The starting design was an antibody Fv set against a DUF4382 domain-containing protein from Archaea, with both its heavy chain (HC) and light chain (LC) touching the target. All structures and binding changes described here are a model's predictions, not experimental observations.

Target sequence: MRPENVTLTSLVMNISSVRVHRTGALNLTGEWITLNDTPRTLDIFQLNSITQLSSRSLPEGTINVVRIDVASVTANGSVNLIVPPGHLQAEPNAQVIGGMTTSIVVMPHVVCTGNGKFLLTPDLTASSMTSKD

Starting design: VH: DVQLQESGPSLVKPSQTLSLTCSVTGDARRIFRLSWIRKFPGNRLEYMGYVETDGEKLYNPSLKSRISITRDTSKNQYYLDLNSVTTEDTATYYCANYRFNYWGQGTLVTVSA VL: DIVLTQSPATLSVTPGNSVSLSCRASQSVDYYLHWYQQKSHESPRLLIKFAVVRESGIPSRFSGSGSGTDFTLSINSVETEDFGMYFCQQRATEPYTFGGGTKLEIK

Predicted structure:
């Protein structure tokens, strides 16, 4: 159910970094890898296509977490939204395979709250695909 | 899917350390934050704290001097240690994931002499 | 700590009727308020996340509303399996806290 009487015209995220967690095959031992720590500003309401946040060569393994660290979120140019954990996160369970490219697409969730206001939830959805280089 | 299960002693004496295990079965890779929650007699719930895959921990300040939450990545197990227990620590203890949509069945721990 | 006050403590209802359960926060939690159901001898079950978003697999008769400090869980046409305890939880400010619960029982 989405709002119809108060229109969202922009949702600007100030992204401070993109990180992933890669795990080994037999246990939860792994590492956080920073894919990009250059600050970036995106208006996710104005995106017309998939926008690339980062691309990097990684060791083979499983990407079990994608985390987008967020400095601030502003709706309609003026309303600051709180993201208490300081990040948005998805659990794609994506495989990194030698000689192949794994793409992970994340989708933020904006929810209408009934008072003409919007919430950006900290949960992302993710999908992944693997293709030859 | 992921399944969580708490285990440990059902009876602990005052002044001892309460030690519980949360075992993860199924796709354990989906667990990246494990929280402990307890429910007292009378239906009061208390968030105790968490540990994450990056080693980050957070403890409820009311328990900070007594609580330790740790993990063993080789066994897909998470641990709760609560020191110096009193009868007021009698509760059903749960573990839960980051989104709180997977919970263990709970284990009742009674603290009595 | 943010105190969540749930009312009423007990709510008696005939199956088929609709009910509303209240959760009031001592300070604003924006939309970071979640609702759980707990039946006897069961673990809590997440119903509503972020005040208004139904968790996957939860029947459409459950809905949430509110923001800031005043929140409502609504159950349209209560069914017999709905009886039990209902808790709200805030995750806006650490430590996370829970309300004292509302018992939904058959009238």
């Amino acid at each position: 159910m989405r709002p119809e009487n108060v229109t969202l015209t922009s949702l600007v995220m100030n992204i401070s970094s993109v990180r992933v967690h890669r795990t080994g095959a037999l246990n939860l031992t792994g590492e956080w890898i920073t894919l990009n720590d250059t600050p970036r500003t995106l208006d996710i309401f104005q995106l017309n296509s998939i926008t690339q946040l980062s691309s990097r060569s990684l060791p083979e393994g499983t990407i079990n977490v994608v985390r987008i660290d967020v400095a601030s979120v502003t709706a309609n140019g003026s309303v600051n939204l709180i993201v208490p954990p300081g990040h948005l996160q998805a659990e794609p369970n994506a495989q990194v395979i030698g000689g192949m490219t794994t793409s992970i697409v994340v989708m933020p969730h904006v929810v209408c709250t009934g008072n003409g206001k919007f919430l950006l939830t900290p949960d992302l959805t993710a999908s992944s695909m693997t293709s030859k280089d | 899917d992921v399944q969580l299960q708490e285990s440990g002693p059902s009876l602990v004496k005052p002044s001892q350390t309460l030690s519980l295990t949360c075992s993860v079965t199924g796709d354990a890779r989906r667990i990246f934050r494990l929280s402990w929650i307890r429910k007292f007699p009378g239906n009061r719930l208390e968030y105790m704290g968490y540990v994450e895959t990056d080693g980050e921990k957070l403890y409820n300040p009311s328990l900070k001097s007594r609580i330790s939450i740790t993990r063993d990545t080789s066994k897909n197990q998470y641990y709760l240690d609560l020191n110096s227990v009193t009868t007021e620590d009698t509760a059903t203890y749960y573990c839960a994931n980051y989104r709180f949509n997977y919970w263990g069945q709970g284990t009742l721990v009674t603290v009595s002499a | 700590d943010i105190v969540l006050t749930q009312s009423p403590a007990t709510l008696s209802v005939t199956p088929g009727n609709s009910v509303s359960l209240s959760c009031r926060a001592s300070q604003s939690v924006d939309y970071y308020l979640h609702w759980y159901q707990q039946k006897s001898h069961e673990s809590p079950r997440l119903l509503i996340k972020f005040a208004v978003v139904r968790e996957s697999g939860i029947p459409s008769r459950f809905s949430g509303s509110g923001s800031g400090t005043d929140f409502t869980l609504s159950i349209n046409s209560v069914e017999t399996e709905d009886f039990g305890m209902y808790f709200c939880q805030q995750r806006a400010t650490e430590p996370y806290t829970f309300g004292g619960g509302t018992k939904l029982e058959i009238k």

Numbering is sequential along each chain, and residues without an HC or LC label belong to the target. HC Phe32 lay against Val65, Gln89 and Glu91, while CDR-H2 reached His21 and Trp32. In CDR-H3, HC Arg99 formed salt bridges with Glu91 and Asp123. LC Tyr31, Tyr32 and Phe50 covered a largely nonpolar patch including Pro84, Leu119 and Pro122.

Round 1 tried HC F32L + LC K49Y. HC Phe32 rested on Val65 and its neighbours, whereas LC Lys49, in the framework, only grazed Asp123. Predicted affinity decreased sharply, and the starting design remained the running best. The variant could not be placed reliably on the target. Losing the broad aromatic face was a plausible cause, though the new tyrosine may have contributed.

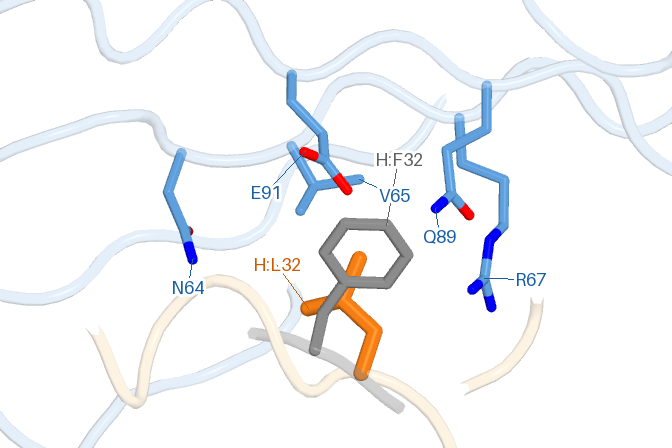
HC F32L near target Val65, Gln89 and Glu91, with the old side chain gray, the new one orange and target residues blue. Throughout, dashed lines are the polar contacts of just the one model drawn; the text follows the consensus of the predictions, so the two can differ.

In round 2, HC E52Y + LC Y32L replaced a glutamate that brushed Arg67 and a tyrosine that hydrogen-bonded to the Ile82 backbone and lay against Pro84 and Pro122. Computed binding went down, and no dependable binding geometry emerged. Aromatic rings stack well on prolines, so leucine may have been a poorer partner, but removing an acid near Arg67 could also have mattered.

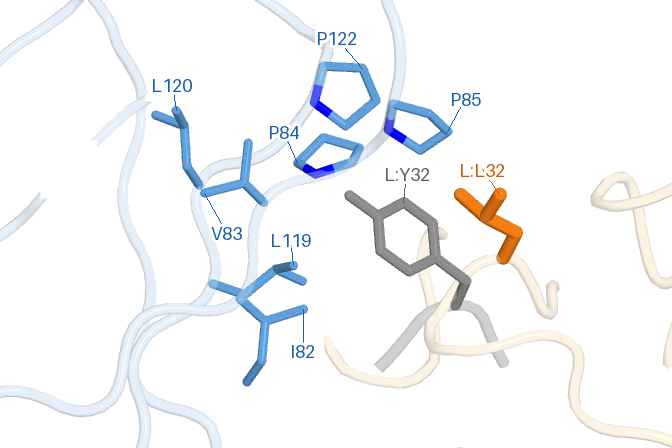
LC Y32L beside target Ile82, Pro84 and Pro122.

Round 3 tested HC Y98T + LC D30Q. HC Tyr98 had only slight contact with His87, Gln89 and Glu91, as did LC Asp30 with Ile82. Predicted affinity was essentially unchanged, and the pair was not kept. HC Thr98 hydrogen-bonded to Glu91 and LC Gln30 settled against Ile82, but HC Arg99 lost its salt bridge with Glu91. The gains and the loss may have cancelled.

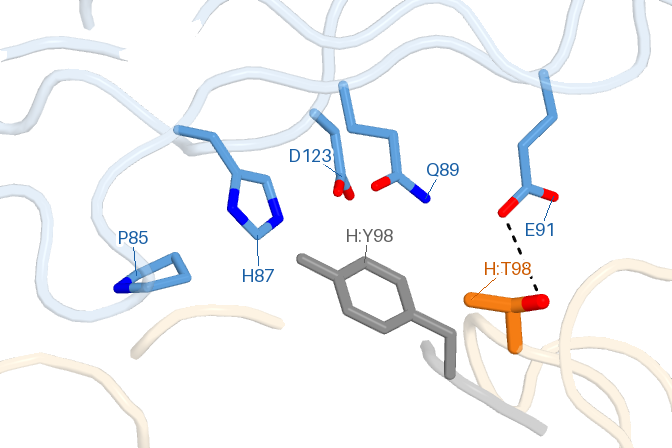
HC Y98T with target His87, Gln89 and Glu91.

Round 4 combined HC R29Q + HC Y98N. The arginine hydrogen-bonded to Thr62 and, through a backbone contact, to Asn64, while the tyrosine sat loosely by Glu91. The variant ranked higher and became the running best. HC Gln29 hydrogen-bonded to Thr23, HC Asn98 both bonded to and pressed against Glu91, and HC Thr53 gained a hydrogen bond to Asn64.

An amide is a good donor to a carboxylate, but threonine had made similar contacts without a net gain, so the credit could not be assigned. There were losses too: the HC Arg99 salt bridge with Glu91, and hydrogen bonds from HC Asp27 to Asn93 and LC Tyr31 to Thr113.

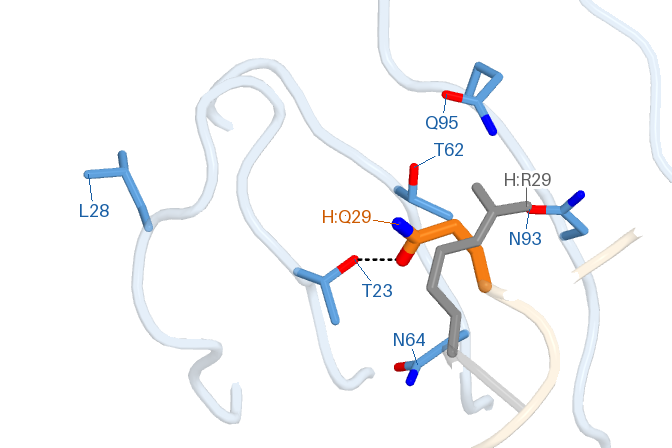
HC R29Q among target Thr23, Thr62 and Asn64.

Round 5 introduced HC N98S + LC Y31K, changing the asparagine at Glu91 and the tyrosine lying on Thr113 and Leu119. The pair was predicted to weaken binding and was dropped. The antibody sat differently, with HC Ser98 keeping only the hydrogen bond to Glu91 and LC Lys31 merely skimming His109. A charged side chain probably suited the Leu119 surface poorly, although serine's reduced packing offered another explanation.

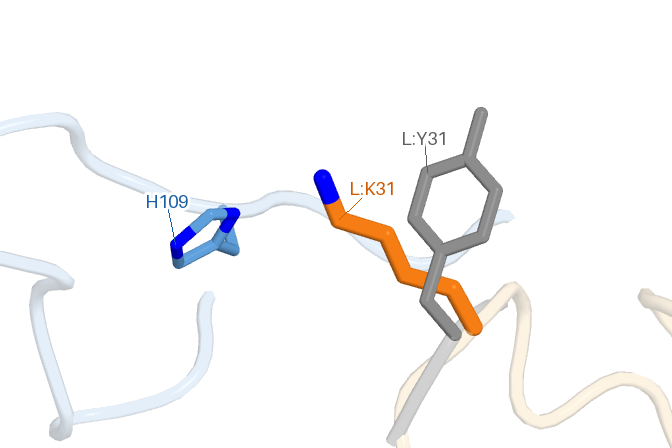
LC Y31K near target His109, with the two binders superimposed.

Round 6 made HC Q29R + LC Y31L. The glutamine touched Thr23 and Thr62, and the tyrosine still covered Thr113 and Leu119. Predicted affinity increased, making this the running best. LC Leu31 kept the tyrosine's packing partners, LC Tyr32 now reached Leu119, and LC Asp30 formed a salt bridge with Lys117. The restored HC Arg29 took up a new position, against Asn93 and hydrogen-bonded to Gln95.

Since arginine had been present originally, the substitutions that remained were HC Y98N and LC Y31L. Leucine may have covered the nonpolar patch while leaving its neighbours more room, though it was not tested alone.

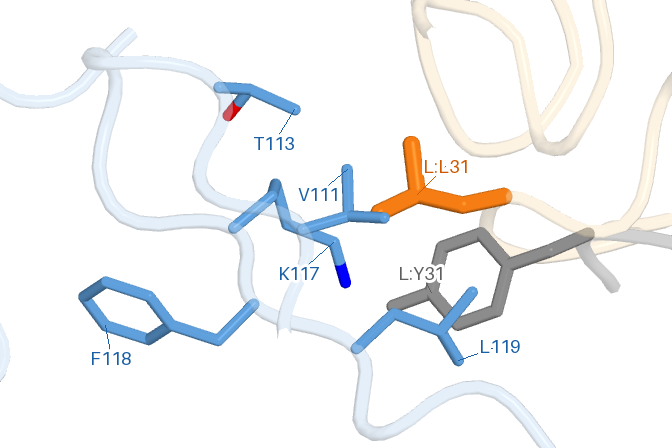
LC Y31L beside target Thr113, Lys117 and Leu119.

Round 7 brought HC R30I + LC V53P. HC Arg30 made only glancing contact with Glu91 and Asn93, and LC Val53 rested on Val111. Computed binding went up, and both substitutions were carried forward. HC Ile30 nestled against Thr23, Thr62 and Asn64. LC Pro53 stayed on Val111, where LC Val52 joined it, although the salt bridge with Lys117 disappeared. Isoleucine may have matched the threonines' methyl groups better than a flexible, charged arginine, and proline may have steadied CDR-L2.

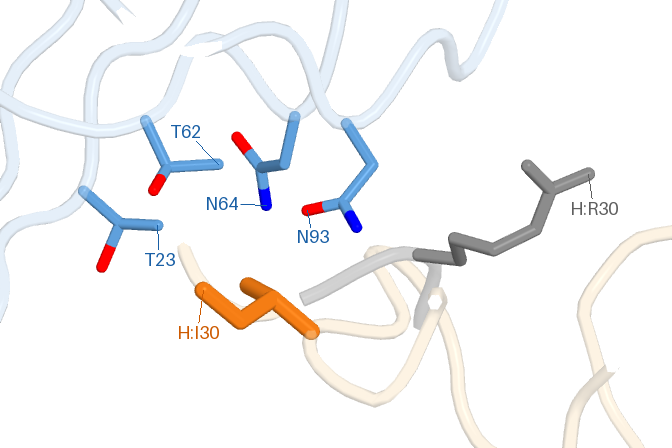
HC R30I near target Thr23, Thr62 and Asn64, with the two binders superimposed.

In round 8, the substitutions were HC F32M + LC L31S. The phenylalanine now touched Trp32, Val65, Gln89 and Glu91, and the leucine touched Thr113 and Leu119. This variant ranked far lower, and its position on the target was uncertain. Methionine lacks a rigid ring and serine offers little nonpolar surface, so either could have loosened the fit.

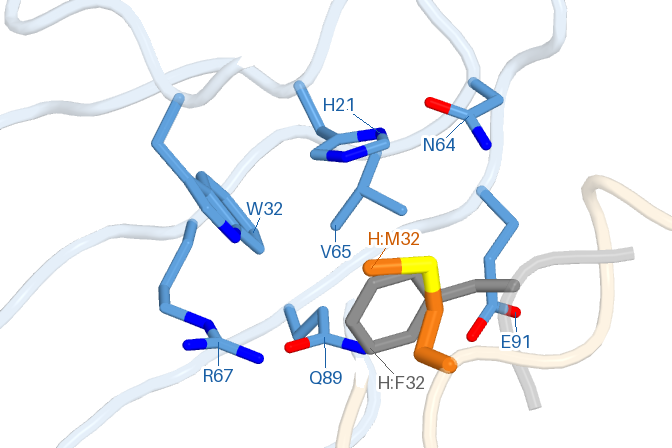
HC F32M among target Trp32, Val65, Gln89 and Glu91.

Round 9 tested HC D54E alone, at a CDR-H2 aspartate that lay against Trp32 and hydrogen-bonded to it. The substitution was predicted to strengthen binding and joined the running best. HC Glu54 hydrogen-bonded to His21 and packed against both His21 and Gly30. The charge was unchanged, so the extra methylene probably helped by letting the carboxylate reach a different partner. CDR-H1 adjusted as well: HC Ile30 and Ile31 gained backbone hydrogen bonds with Asn93 and Asn64, respectively, while HC Asp27 lost one with Asn93 and HC Phe32 left Trp32.

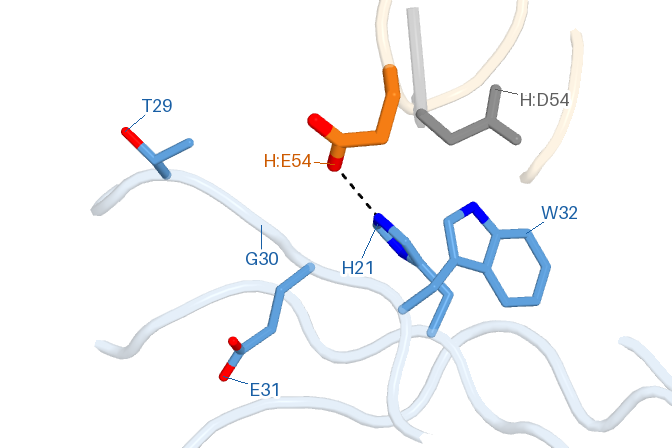
HC D54E with target His21, Gly30 and Trp32.

Round 10 tested HC F32I alone, replacing the ring that lay on Val65 and Glu91. Predicted affinity was much lower, so phenylalanine stayed. HC Ile32 touched Trp32 and Val65 but not Glu91, and the loop around it lost contacts with Thr62 and Asn93. With no second substitution to share the blame, this suggested that hydrophobicity was not enough. The ring's size and flat shape probably helped seat CDR-H1.

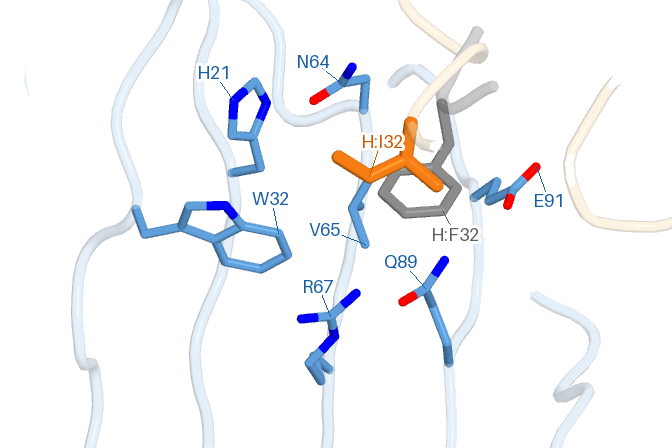
HC F32I beside target Trp32, Val65 and Glu91.

Round 11 paired HC D27N + LC L31V. The aspartate by now only brushed Asn93, while the leucine spanned Val111, Thr113 and Leu119. Computed binding went down steeply, and the model found no trustworthy arrangement of the complex. Valine may have been too short to span the patch, but an effect of neutralizing HC Asp27 could not be excluded.

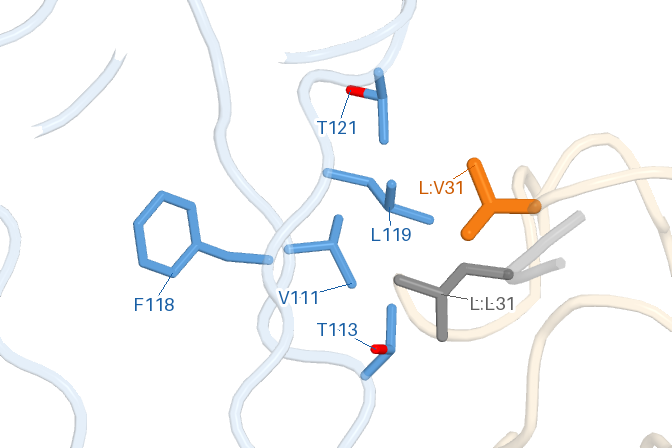
LC L31V near target Val111, Thr113 and Leu119.

Round 12 applied HC F32P + LC Y32S, exchanging the phenylalanine on Val65 and Glu91 and the tyrosine on Pro84, Leu119 and Pro122. The design ranked far below the running best and could not be positioned with any certainty. Each chain had lost an aromatic contact surface, and proline may also have distorted CDR-H1.

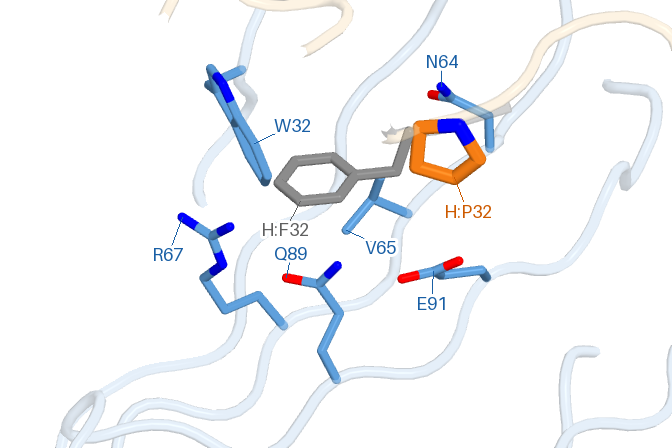
HC F32P near target Val65 and Glu91, with the variant superimposed on the running best.

In round 13, HC R99G + LC F50Y changed neighbours of Asp123. The arginine formed a salt bridge with it and hydrogen-bonded to the backbones of Gln89 and Leu124, while the phenylalanine covered Leu119, Thr121, Pro122 and Asp123. Predicted affinity decreased greatly. HC Gly99 made no lasting contact, and HC Ile31 and Thr53 lost their hydrogen bonds with Asn64. LC Tyr50 preserved the ring's packing and hydrogen-bonded to Asp123, which also gained a salt bridge from LC Lys49. These additions apparently could not make up for the arginine.

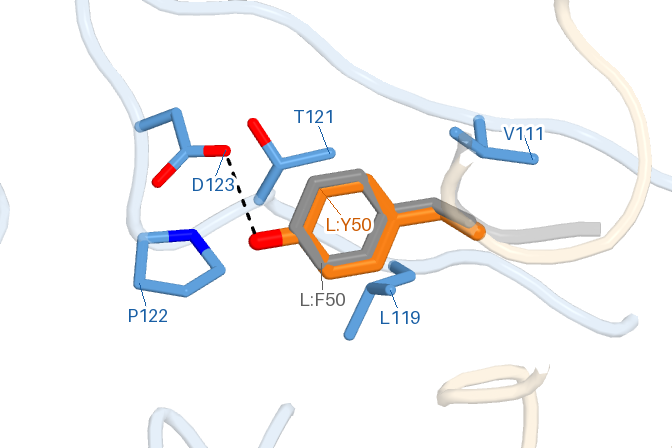
LC F50Y with target Leu119, Thr121, Pro122 and Asp123.

Round 14 tried HC R99H + LC L31E, replacing the arginine held by Gln89, Asp123 and Leu124 and the leucine on Val111, Thr113 and Leu119. Computed binding went far down, with no reliable structure to inspect. Histidine is shorter than arginine and mostly uncharged, and glutamate would bring a charge to a largely nonpolar surface. Either could have been responsible.

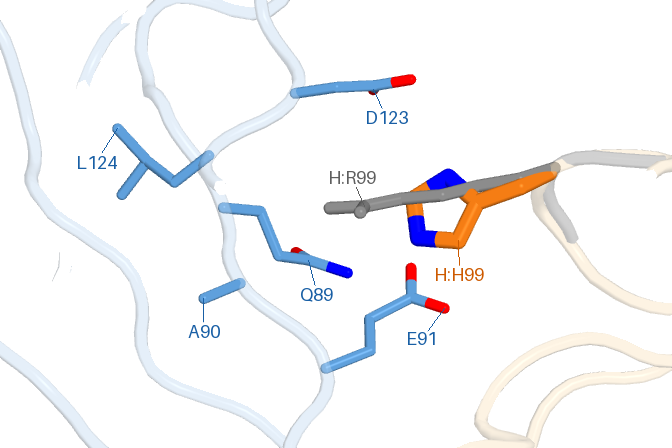
HC R99H near target Gln89, Asp123 and Leu124, with the variant superimposed on the running best.

Round 15 combined HC E54T + HC R99H, changing the glutamate bonded to His21 and the arginine paired with Asp123. Predicted affinity was much lower. HC Thr54 touched His21 and Trp32 without the hydrogen bond, and HC His99 lay against Asp123 without the salt bridge or backbone bonds. HC Ile30 also came away from Thr62 and Asn64. Both shorter side chains seemed able to touch the target but unable to reproduce the polar links.

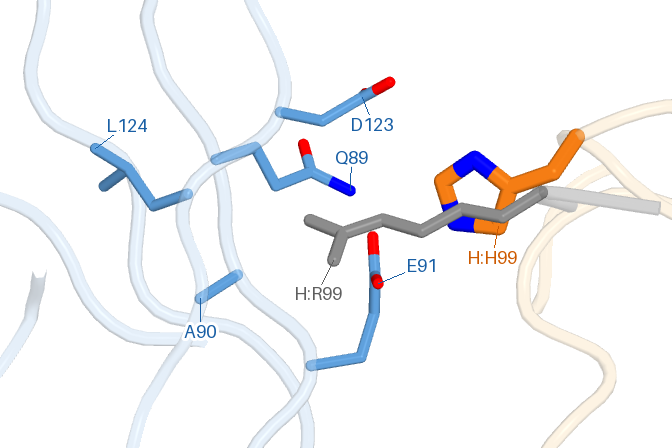
HC R99H beside target Gln89, Asp123 and Leu124.

The best design overall came from round 9 and carried HC R30I + HC D54E + HC Y98N + LC Y31L + LC V53P. Its predicted affinity was much higher than that of the starting design, and its interface was modelled with confidence.

Final design: VH: DVQLQESGPSLVKPSQTLSLTCSVTGDARIIFRLSWIRKFPGNRLEYMGYVETEGEKLYNPSLKSRISITRDTSKNQYYLDLNSVTTEDTATYYCANNRFNYWGQGTLVTVSA VL: DIVLTQSPATLSVTPGNSVSLSCRASQSVDLYLHWYQQKSHESPRLLIKFAVPRESGIPSRFSGSGSGTDFTLSINSVETEDFGMYFCQQRATEPYTFGGGTKLEIK

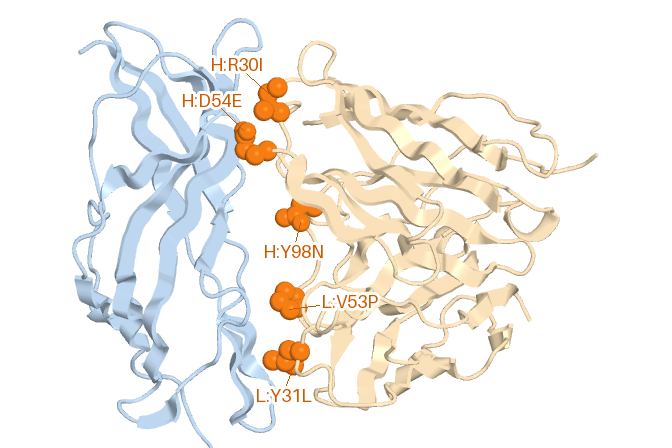
The whole final complex, with the target pale blue, the binder pale orange and side chains that differ from the start as orange spheres.

For this target, the predictions favored phenylalanine at HC 32, over Val65 and Glu91, and a long acidic side chain at HC 54, reaching His21. Single substitutions supported both choices. Evidence from paired substitutions pointed to arginine at HC 99 for Asp123 and the nearby backbone, a compact hydrogen-bond donor such as asparagine at HC 98 for Glu91, and isoleucine at HC 30 against Thr62 and Asn64.

On the light chain, the favored design covered the surface around Val111, Leu119 and Pro122 with leucine at LC 31, aromatic rings at LC 32 and 50, and valine and proline at LC 52 and 53. The predictions argued against removing the ring at HC 32 and, less directly, against shortening HC Arg99, shrinking LC Tyr32, or placing a small or charged residue at LC 31.